# Reshaping a minibinder against hemerythrin

Our starting design was a 77-residue minibinder that laid its first helix along the helices of a bacterial hemerythrin, with its second helix touching at the edge. Everything said here about structure and binding was computed, not measured.

The target: MPIKWTEDLATGVNEIDDQHKELFKMINELLDACNKGKGREMIDKVILFLSDYVIHHFGTEERLMTRYNYPQSQSHKSQHQYFLRGYSDLKKELEISEERLIAIIGTNQLLSDWLINHIGKVDKALGEFLKTKI

The starting binder: NKKEEIKRIKFMIDLYKLVEAYYKALIQIVEEEIEEADSEEERKKLRKFYRELMRQLRRFRRELKKEERKLKKAEKQ

Modelled complex:
């Protein structure tokens, strides 16, 4: 069953809202692929999308934090660097692993936990700050 | 303010629902792999991963329920 985006959930920061819409679209594409018996073929695409999404999302946050002089920018950038280092190590493992499905599943837990914790913090803190500036 | 709090809660609900849907898809893939496995050793490994995915899915569902309760409380004011 598709997951629907609604405008009631918009942050008001267009780049962030567009990135959230792309995330919903990708997961709906995975659900559709699973309904057609093609979930395994789609999962590699989803992993690459989530990885690119995280990097692009961090870039958007850092640009906004710099533009508006966000007081906690160094702490957030450090969290980004920490995650990207861990992800780089895991990506190397995925490229050499003979048990690709197992590695993909492990990566998904790392990515999912990071997305929940980081996006929740960013939406709470950065969104409140940006509303005073935009 | 209360309106901004509600928007943040709805955002978290959407994020948990997204992760829940993603884990459901992973579980379906592993279920299909279990049915197609050629050896009991492979099925045993896959069932271990199935159990771990289910554990994480239940964790995310609990967090989703917590956010949904926050929303109901916030909307009753």
């Amino acid at each position: 069953m598709p997951i629907k985006w609604t405008e009631d959930l918009a942050t008001g920061v267009n780049e962030i809202d567009d990135q959230h819409k792309e995330l919903f679209k990708m997961i709906n594409e995975l659900l559709d692929a699973c309904n057609k018996g093609k979930g395994r073929e789609m999962i590699d695409k989803v992993i690459l999308f989530l990885s690119d999404y995280v990097i692009h999302h961090f870039g958007t946050e850092e640009r906004l934090m710099t533009r508006y002089n966000y007081p906690q920018s160094q702490s957030h950038k450090s969290q980004h660097q920490y995650f990207l280092r861990g992800y780089s190590d895991l990506k190397k493992e995925l490229e050499i692993s003979e048990e690709r499905l197992i590695a993909i599943i492990g990566t998904n837990q790392l990515l999912s936990d990071w997305l929940i914790n980081h996006i929740g913090k960013v939406d709470k803190a950065l969104g409140e700050f940006l509303k005073t500036k935009i | 303010n209360k309106k901004e709090e509600i928007k943040r809660i709805k955002f978290m609900i959407d994020l948990y629902k997204l992760v829940e849907a993603y884990y459901k898809a992973l579980i379906q893939i592993v279920e299909e792999e279990i049915e197609e496995a050629d050896s009991e050793e492979e099925r045993k490994k896959l069932r271990k991963f199935y159990r771990e995915l289910m554990r994480q899915l239940r964790r995310f569902r609990r967090e989703l329920k917590k956010e949904e309760r926050k929303l109901k409380k916030a909307e009753k004011q």

In the middle of the interface, binder L15, L18, V19 and Y22 covered a hydrophobic surface that included target F24, I27, L30 and I116. Salt bridges flanked it, joining binder R8 to target E128 and binder E33 to target R40. Each mutant was made from, and compared with, the best design so far, which I will call the template. Mutations always refer to the binder.

## 1. Q28N/I29Q/R59Q

Binder Q28 hydrogen-bonded to the backbone of target C34, I29 rested on target C34, G39 and I43, and R59 grazed target D113. On this prediction, the mutations weakened binding, and the template stayed. No reliable pose emerged, so contacts could not explain the loss.

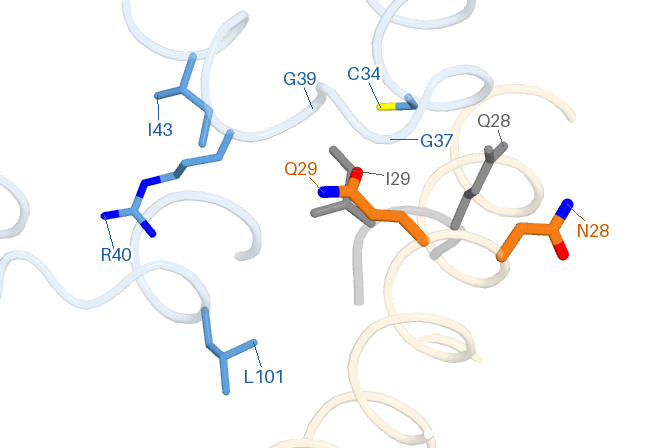
I29Q and Q28N near target C34, G39 and I43, with old side chains gray, new ones orange and target residues blue. Throughout, dashed lines are the polar contacts of just the one model drawn; a bond that most other predictions lack is treated as absent in the text.

## 2. F11G/Y23S/L26V

Binder F11 lay on target I119, Y23 on target Q109 and S112, and L26 on target N108. Shrinking all three left a far stronger predicted binder, which became the template. S23 hydrogen-bonded to target N108, while G11 and V26 made only glancing contacts. Removing bulk perhaps let the helix settle better, though no single mutation could take the credit.

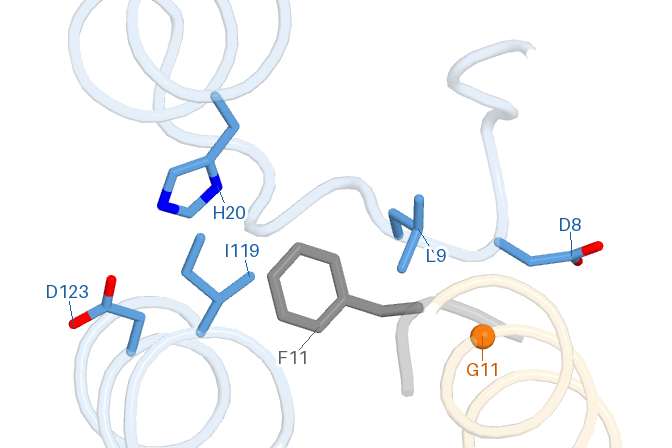
F11G near target D8, L9 and I119.

## 3. K7I/M12Q/D14S

Binder K7 touched target D8, M12 covered target I116 and G120, and D14 hydrogen-bonded to target T6. Relative to the template, the mutant was modelled as about equivalent and was not kept. Q12 bonded to the backbone of target I116, while S14 gave up both the T6 bond and a negative charge near target D8. Gains and losses may have cancelled.

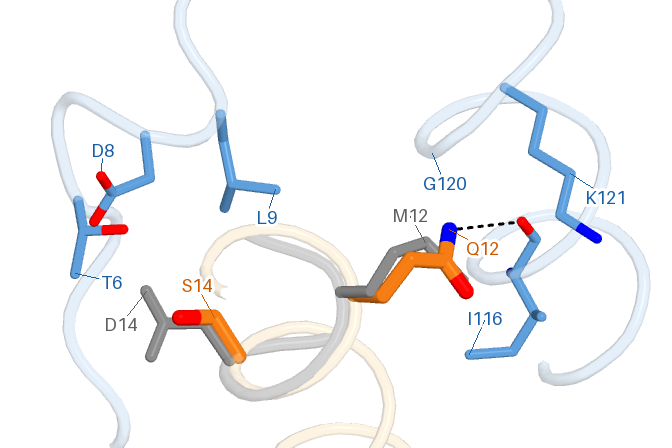
D14S and M12Q near target T6, D8 and I116.

## 4. K7E

Here the charge was reversed on the lysine lying against target D8. The estimated affinity stayed close to that of the template, which was retained. E7 still touched D8 despite their like charges, suggesting that charge mattered little at this edge.

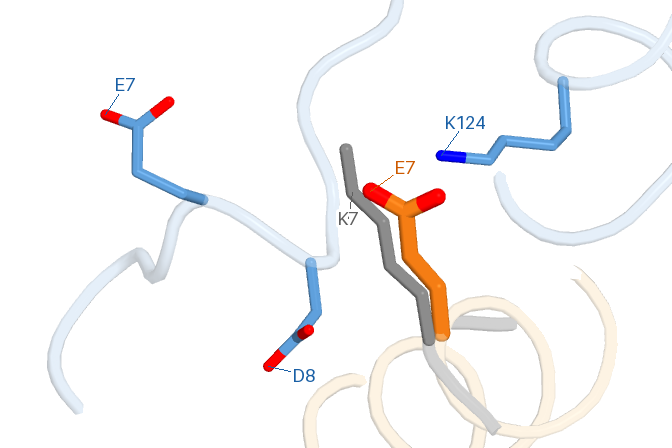
K7E near target E7, D8 and K124.

## 5. L18Y

Binder L18 sat among target I3, F24, I27 and L115. The predicted interface was better with tyrosine, and this mutant became the template. Y18 kept the first three contacts and added a hydrogen bond to the backbone of target I3. The site apparently suited a ring that could cover hydrophobic side chains while its hydroxyl reached a polar partner.

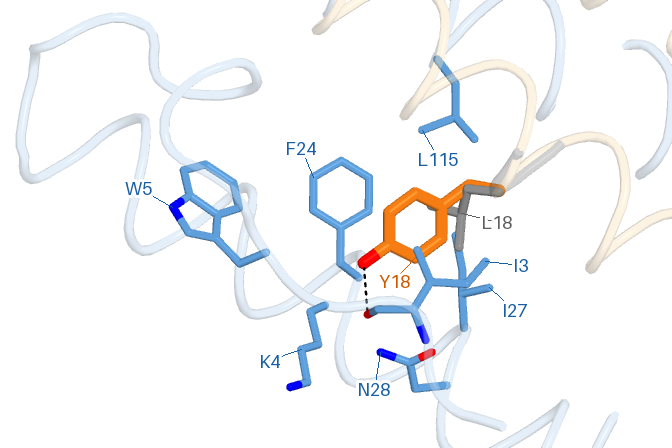
L18Y among target I3, F24 and I27.

## 6. Y16W/A21Y/A25R

Binder Y16 leaned on target I116, and the two alanines on target L31 and L30. By this prediction, binding became far weaker, and the mutant was dropped. It had no dependable pose, but large side chains replacing closely packed alanines could plausibly have held the helices apart.

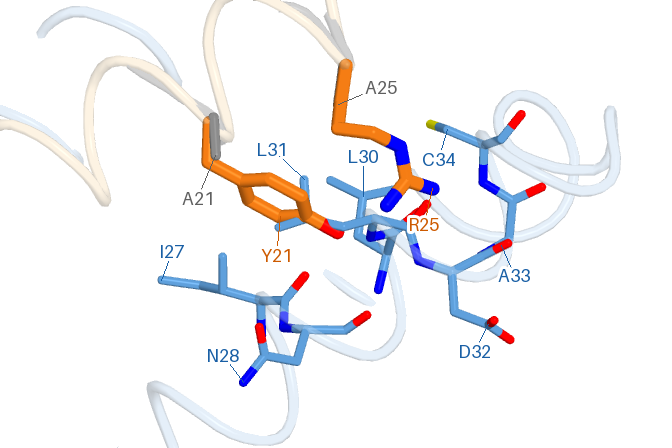
A25R and A21Y, laid onto the template's pose, near target L30, L31 and C34.

## 7. K17R/V26E/E36N

Binder K17 brushed target I3, V26 lay lightly against target I104 and I105, and E36 formed a salt bridge with target R40. The mutations left a much weaker predicted binder and were discarded. The model could not place it reliably. A carboxylate beside isoleucines and the removal of a salt bridge were both possible causes.

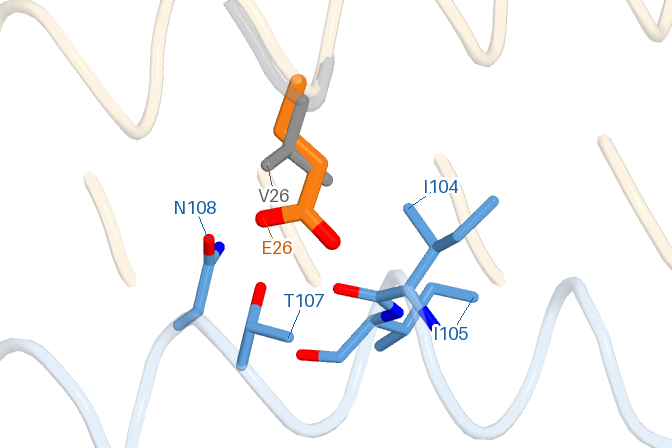
V26E, laid onto the template's pose, near target I104, I105 and N108.

## 8. Y18L/V19N/Y22E

Binder Y18 lay on target I3, F24 and I27, and V19 on target S112, L115 and I116. Y22 nestled among target L30, I43 and L111 and bonded to target T107. Against the template, this was computed to be a far poorer binder and was rejected. N19 retained only target I116, and E22 only target L111. Polar groups probably suited this hydrophobic centre badly, and the helpful Y18 was gone too.

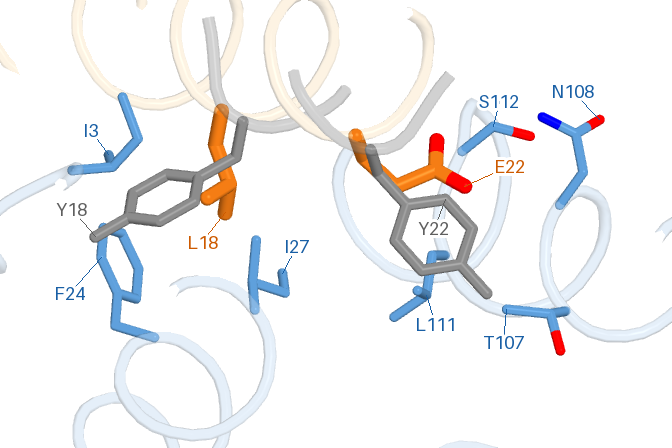
Y22E and Y18L near target F24, I27 and L111.

## 9. K17R/Q28M/L53F

Binder K17 skimmed target I3, Q28 bonded to the backbone of target C34, and L53, on the second helix, met target I105 and N108. The estimated affinity fell below the template's, so nothing was carried forward. R17 and F53 kept their neighbours, while M28 touched C34 without the hydrogen bond. That loss may have contributed, since methionine lacks glutamine's amide.

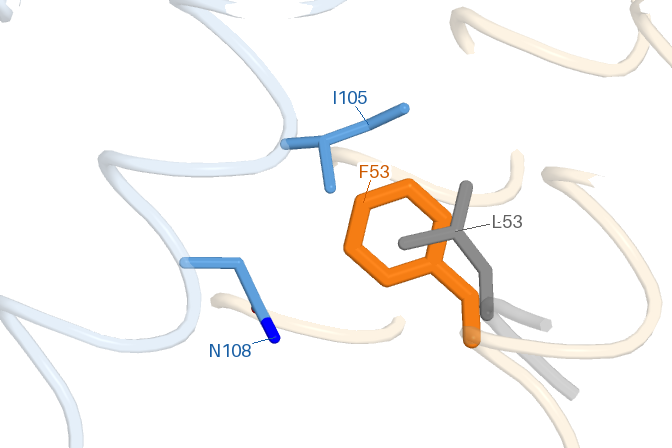
L53F beside target I105 and N108.

## 10. Y16M/A21V/E33N

Binder Y16 contacted target I116, A21 contacted target L31, and E33 formed salt bridges with target R40 and R100. The predicted interface was far worse, and the template stood. The pose shifted, putting M16 on target I119 and V21 on target I3 and I27, while N33 made neither salt bridge. Lost charge pairing or extra bulk at position 21 might have displaced the helix.

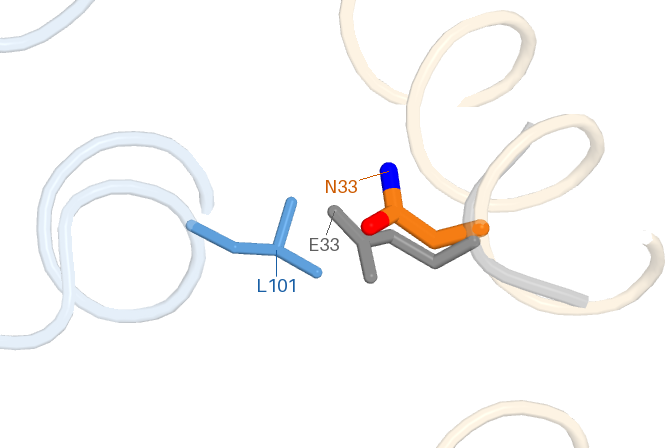
E33N near target L101, with the old binder laid onto the new pose.

## 11. K7R

This mutation kept the positive charge of the lysine beside target D8. The prediction showed essentially no difference in binding, and lysine stayed. R7 still touched D8 and added a hydrogen bond to the backbone of target E7. Such a peripheral bond may have been worth little in competition with water.

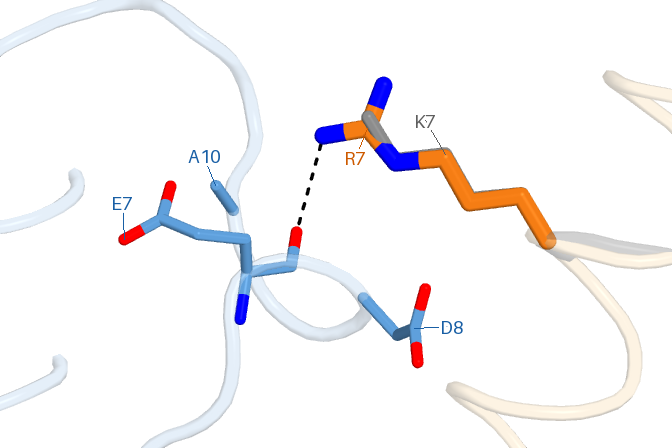
K7R near target E7, D8 and A10.

## 12. Y22F

Binder Y22 hydrogen-bonded to target T107 and lay against target L30, I43, N108 and L111. Removing its hydroxyl left a predicted binder about as good as the template, which remained. F22 preserved all the packing, so the ring seemed to matter more than the bond.

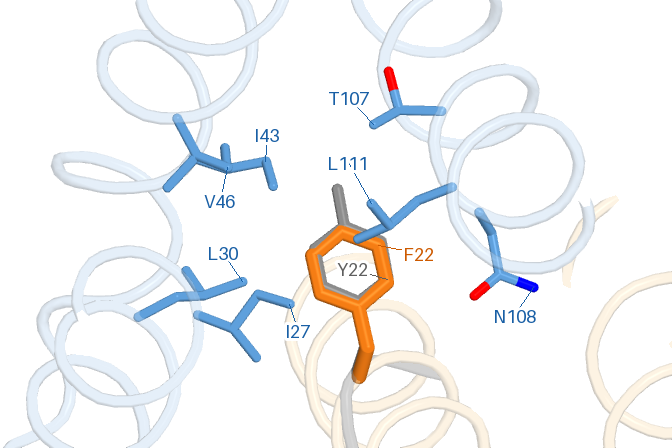
Y22F among target L30, I43, T107 and L111.

## 13. Y18M/V19M/Q56T

Binder Y18 bonded to the backbone of target I3, V19 touched target S112, L115 and I116, and Q56 bonded to target N108. Relative to the template, the mutant was predicted to bind far more poorly and was set aside. M18 kept the packing but lost the bond, M19 reached target L111, and T56 bonded to target Q109. The centre apparently needed shape as well as hydrophobicity, though Q56T could have shared the blame.

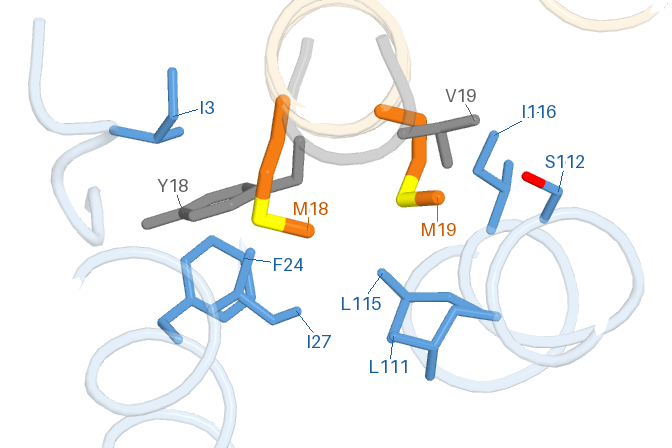
Y18M and V19M near target F24, I27, L111 and I116.

## 14. G11K/M12I/Q56T

Binder G11 just reached target D8 and L9, M12 spanned target I116, G120 and K121, and Q56 bonded to target N108. The estimated affinity was far below the template's, and the mutant was abandoned. With no trustworthy pose, the cause stayed open. Renewed bulk at position 11 was one candidate, as was Q56T, shared with the previous mutant.

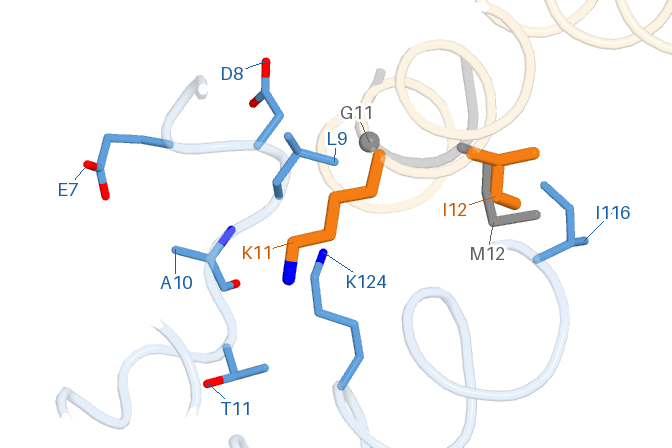
G11K and M12I, laid onto the template's pose, near target D8, L9 and I116.

## 15. Y22F/Q28N/I29Q

Binder Y22 bonded to target T107, Q28 bonded to the backbone of target C34, and I29 rested on target G39, R40 and I43. The predicted interface was far better, giving a new template. N28 hydrogen-bonded to the backbone of target C34 and N35, Q29 to that of target K38 and G39, and F22 lay on target I27, L30 and N108.

The amides plausibly gained by satisfying exposed backbone groups. Yet the same pair had fared worse in mutant 1, alongside R59Q on the starting design, and Y22F alone had been neutral. The benefit therefore seemed to depend on the surrounding sequence.

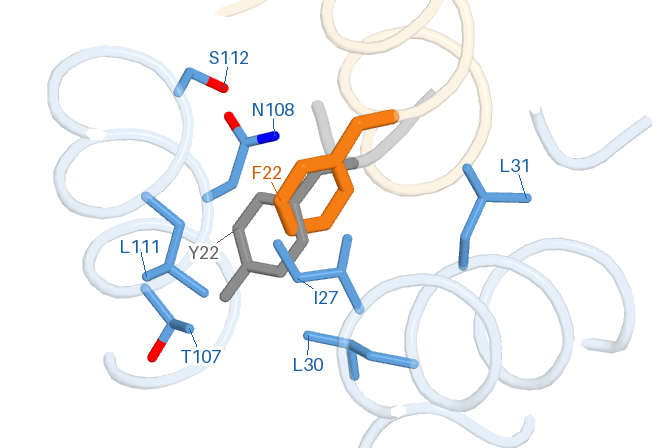
Y22F near target I27, L30 and N108.

## 16. K10R/E32H/F49I

Binder K10 touched target D8, E32 grazed target N35 through G37, and F49 covered target I102 and I105. On this prediction, binding hardly changed, and the template was kept. R10 stayed on target D8, H32 settled on target G37, and I49 retained only target I105. Small changes at the margins perhaps balanced out.

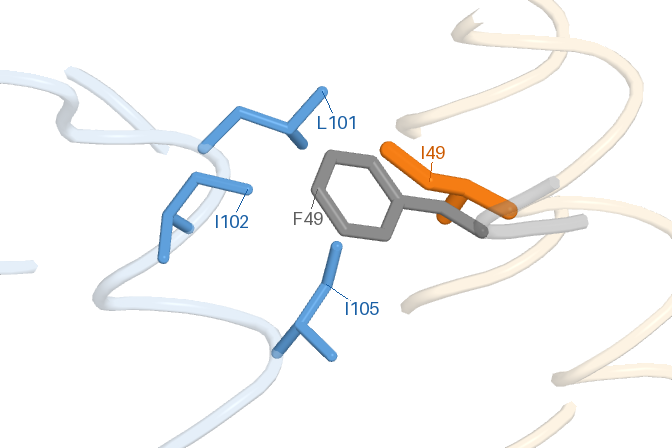
F49I near target L101, I102 and I105.

## 17. K10R

Now K10, against target D8, was changed alone. This left a roughly equal predicted binder, which was not adopted. Arginine kept the same charge and partner, probably giving the target little to distinguish.

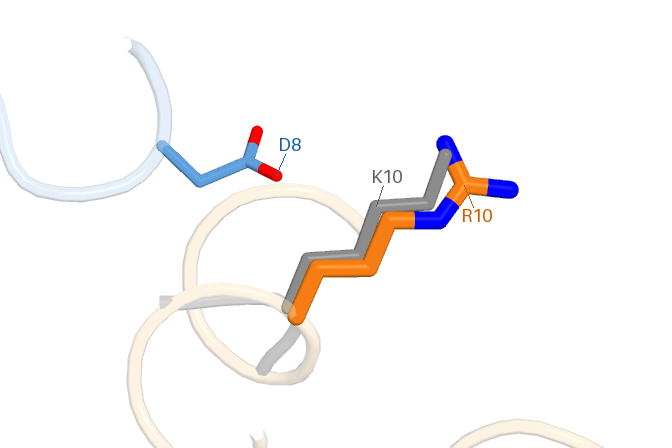
K10R beside target D8.

## 18. D14T/K45R/K48R

Binder D14 bonded to target T6, K45 scarcely reached target E99, and K48 had no lasting partner. Compared with the template, the mutant was modelled as about equivalent and was not kept. T14 rested on target L9 and R45 formed a salt bridge with target E99, again suggesting that new peripheral contacts need not bring a net gain.

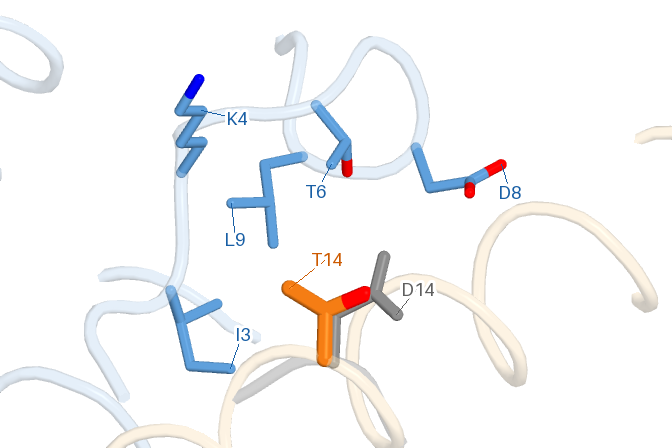
D14T near target T6, D8 and L9.

## The final design and the target's preferences

The best design was mutant 15, predicted to bind far better than the start, with a confidently modelled interface. It carried F11G/L18Y/Y22F/Y23S/L26V/Q28N/I29Q.

Its sequence: NKKEEIKRIKGMIDLYKYVEAFSKAVINQVEEEIEEADSEEERKKLRKFYRELMRQLRRFRRELKKEERKLKKAEKQ

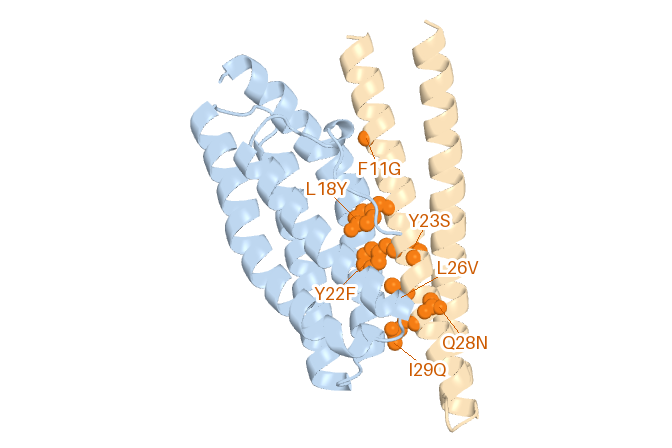
The final complex, with the target pale blue, the binder pale orange and side chains that differ from the start as orange spheres.

So what did this target want? The predictions favored a closely fitted hydrophobic centre, with binder M12, L15, Y16 and V19 around target L115 and I116, and rings at positions 18 and 22. Tyrosine at 18, against target I3, F24 and I27, was the only gain traced to a single mutation; in the final model it bonded to target F24 and N28 instead of I3. At 22, tyrosine and phenylalanine did about equally well when compared directly.

Around that centre, the predictions favored small side chains at binder positions 11, 21, 23, 25 and 26, and amides at 28 and 29 facing the target's backbone. They also favored keeping E33 opposite target R40 and Q56 opposite target N108. All these preferences came from grouped mutations and were less certain individually.

The changes to avoid, by the same predictions, were bulk where the helices came close, polar or charged replacements at 19, 22 and 26, and loss of the acid at 33. Binder positions 7, 10, 14, 45 and 48 tolerated the substitutions tried but offered no predicted gain.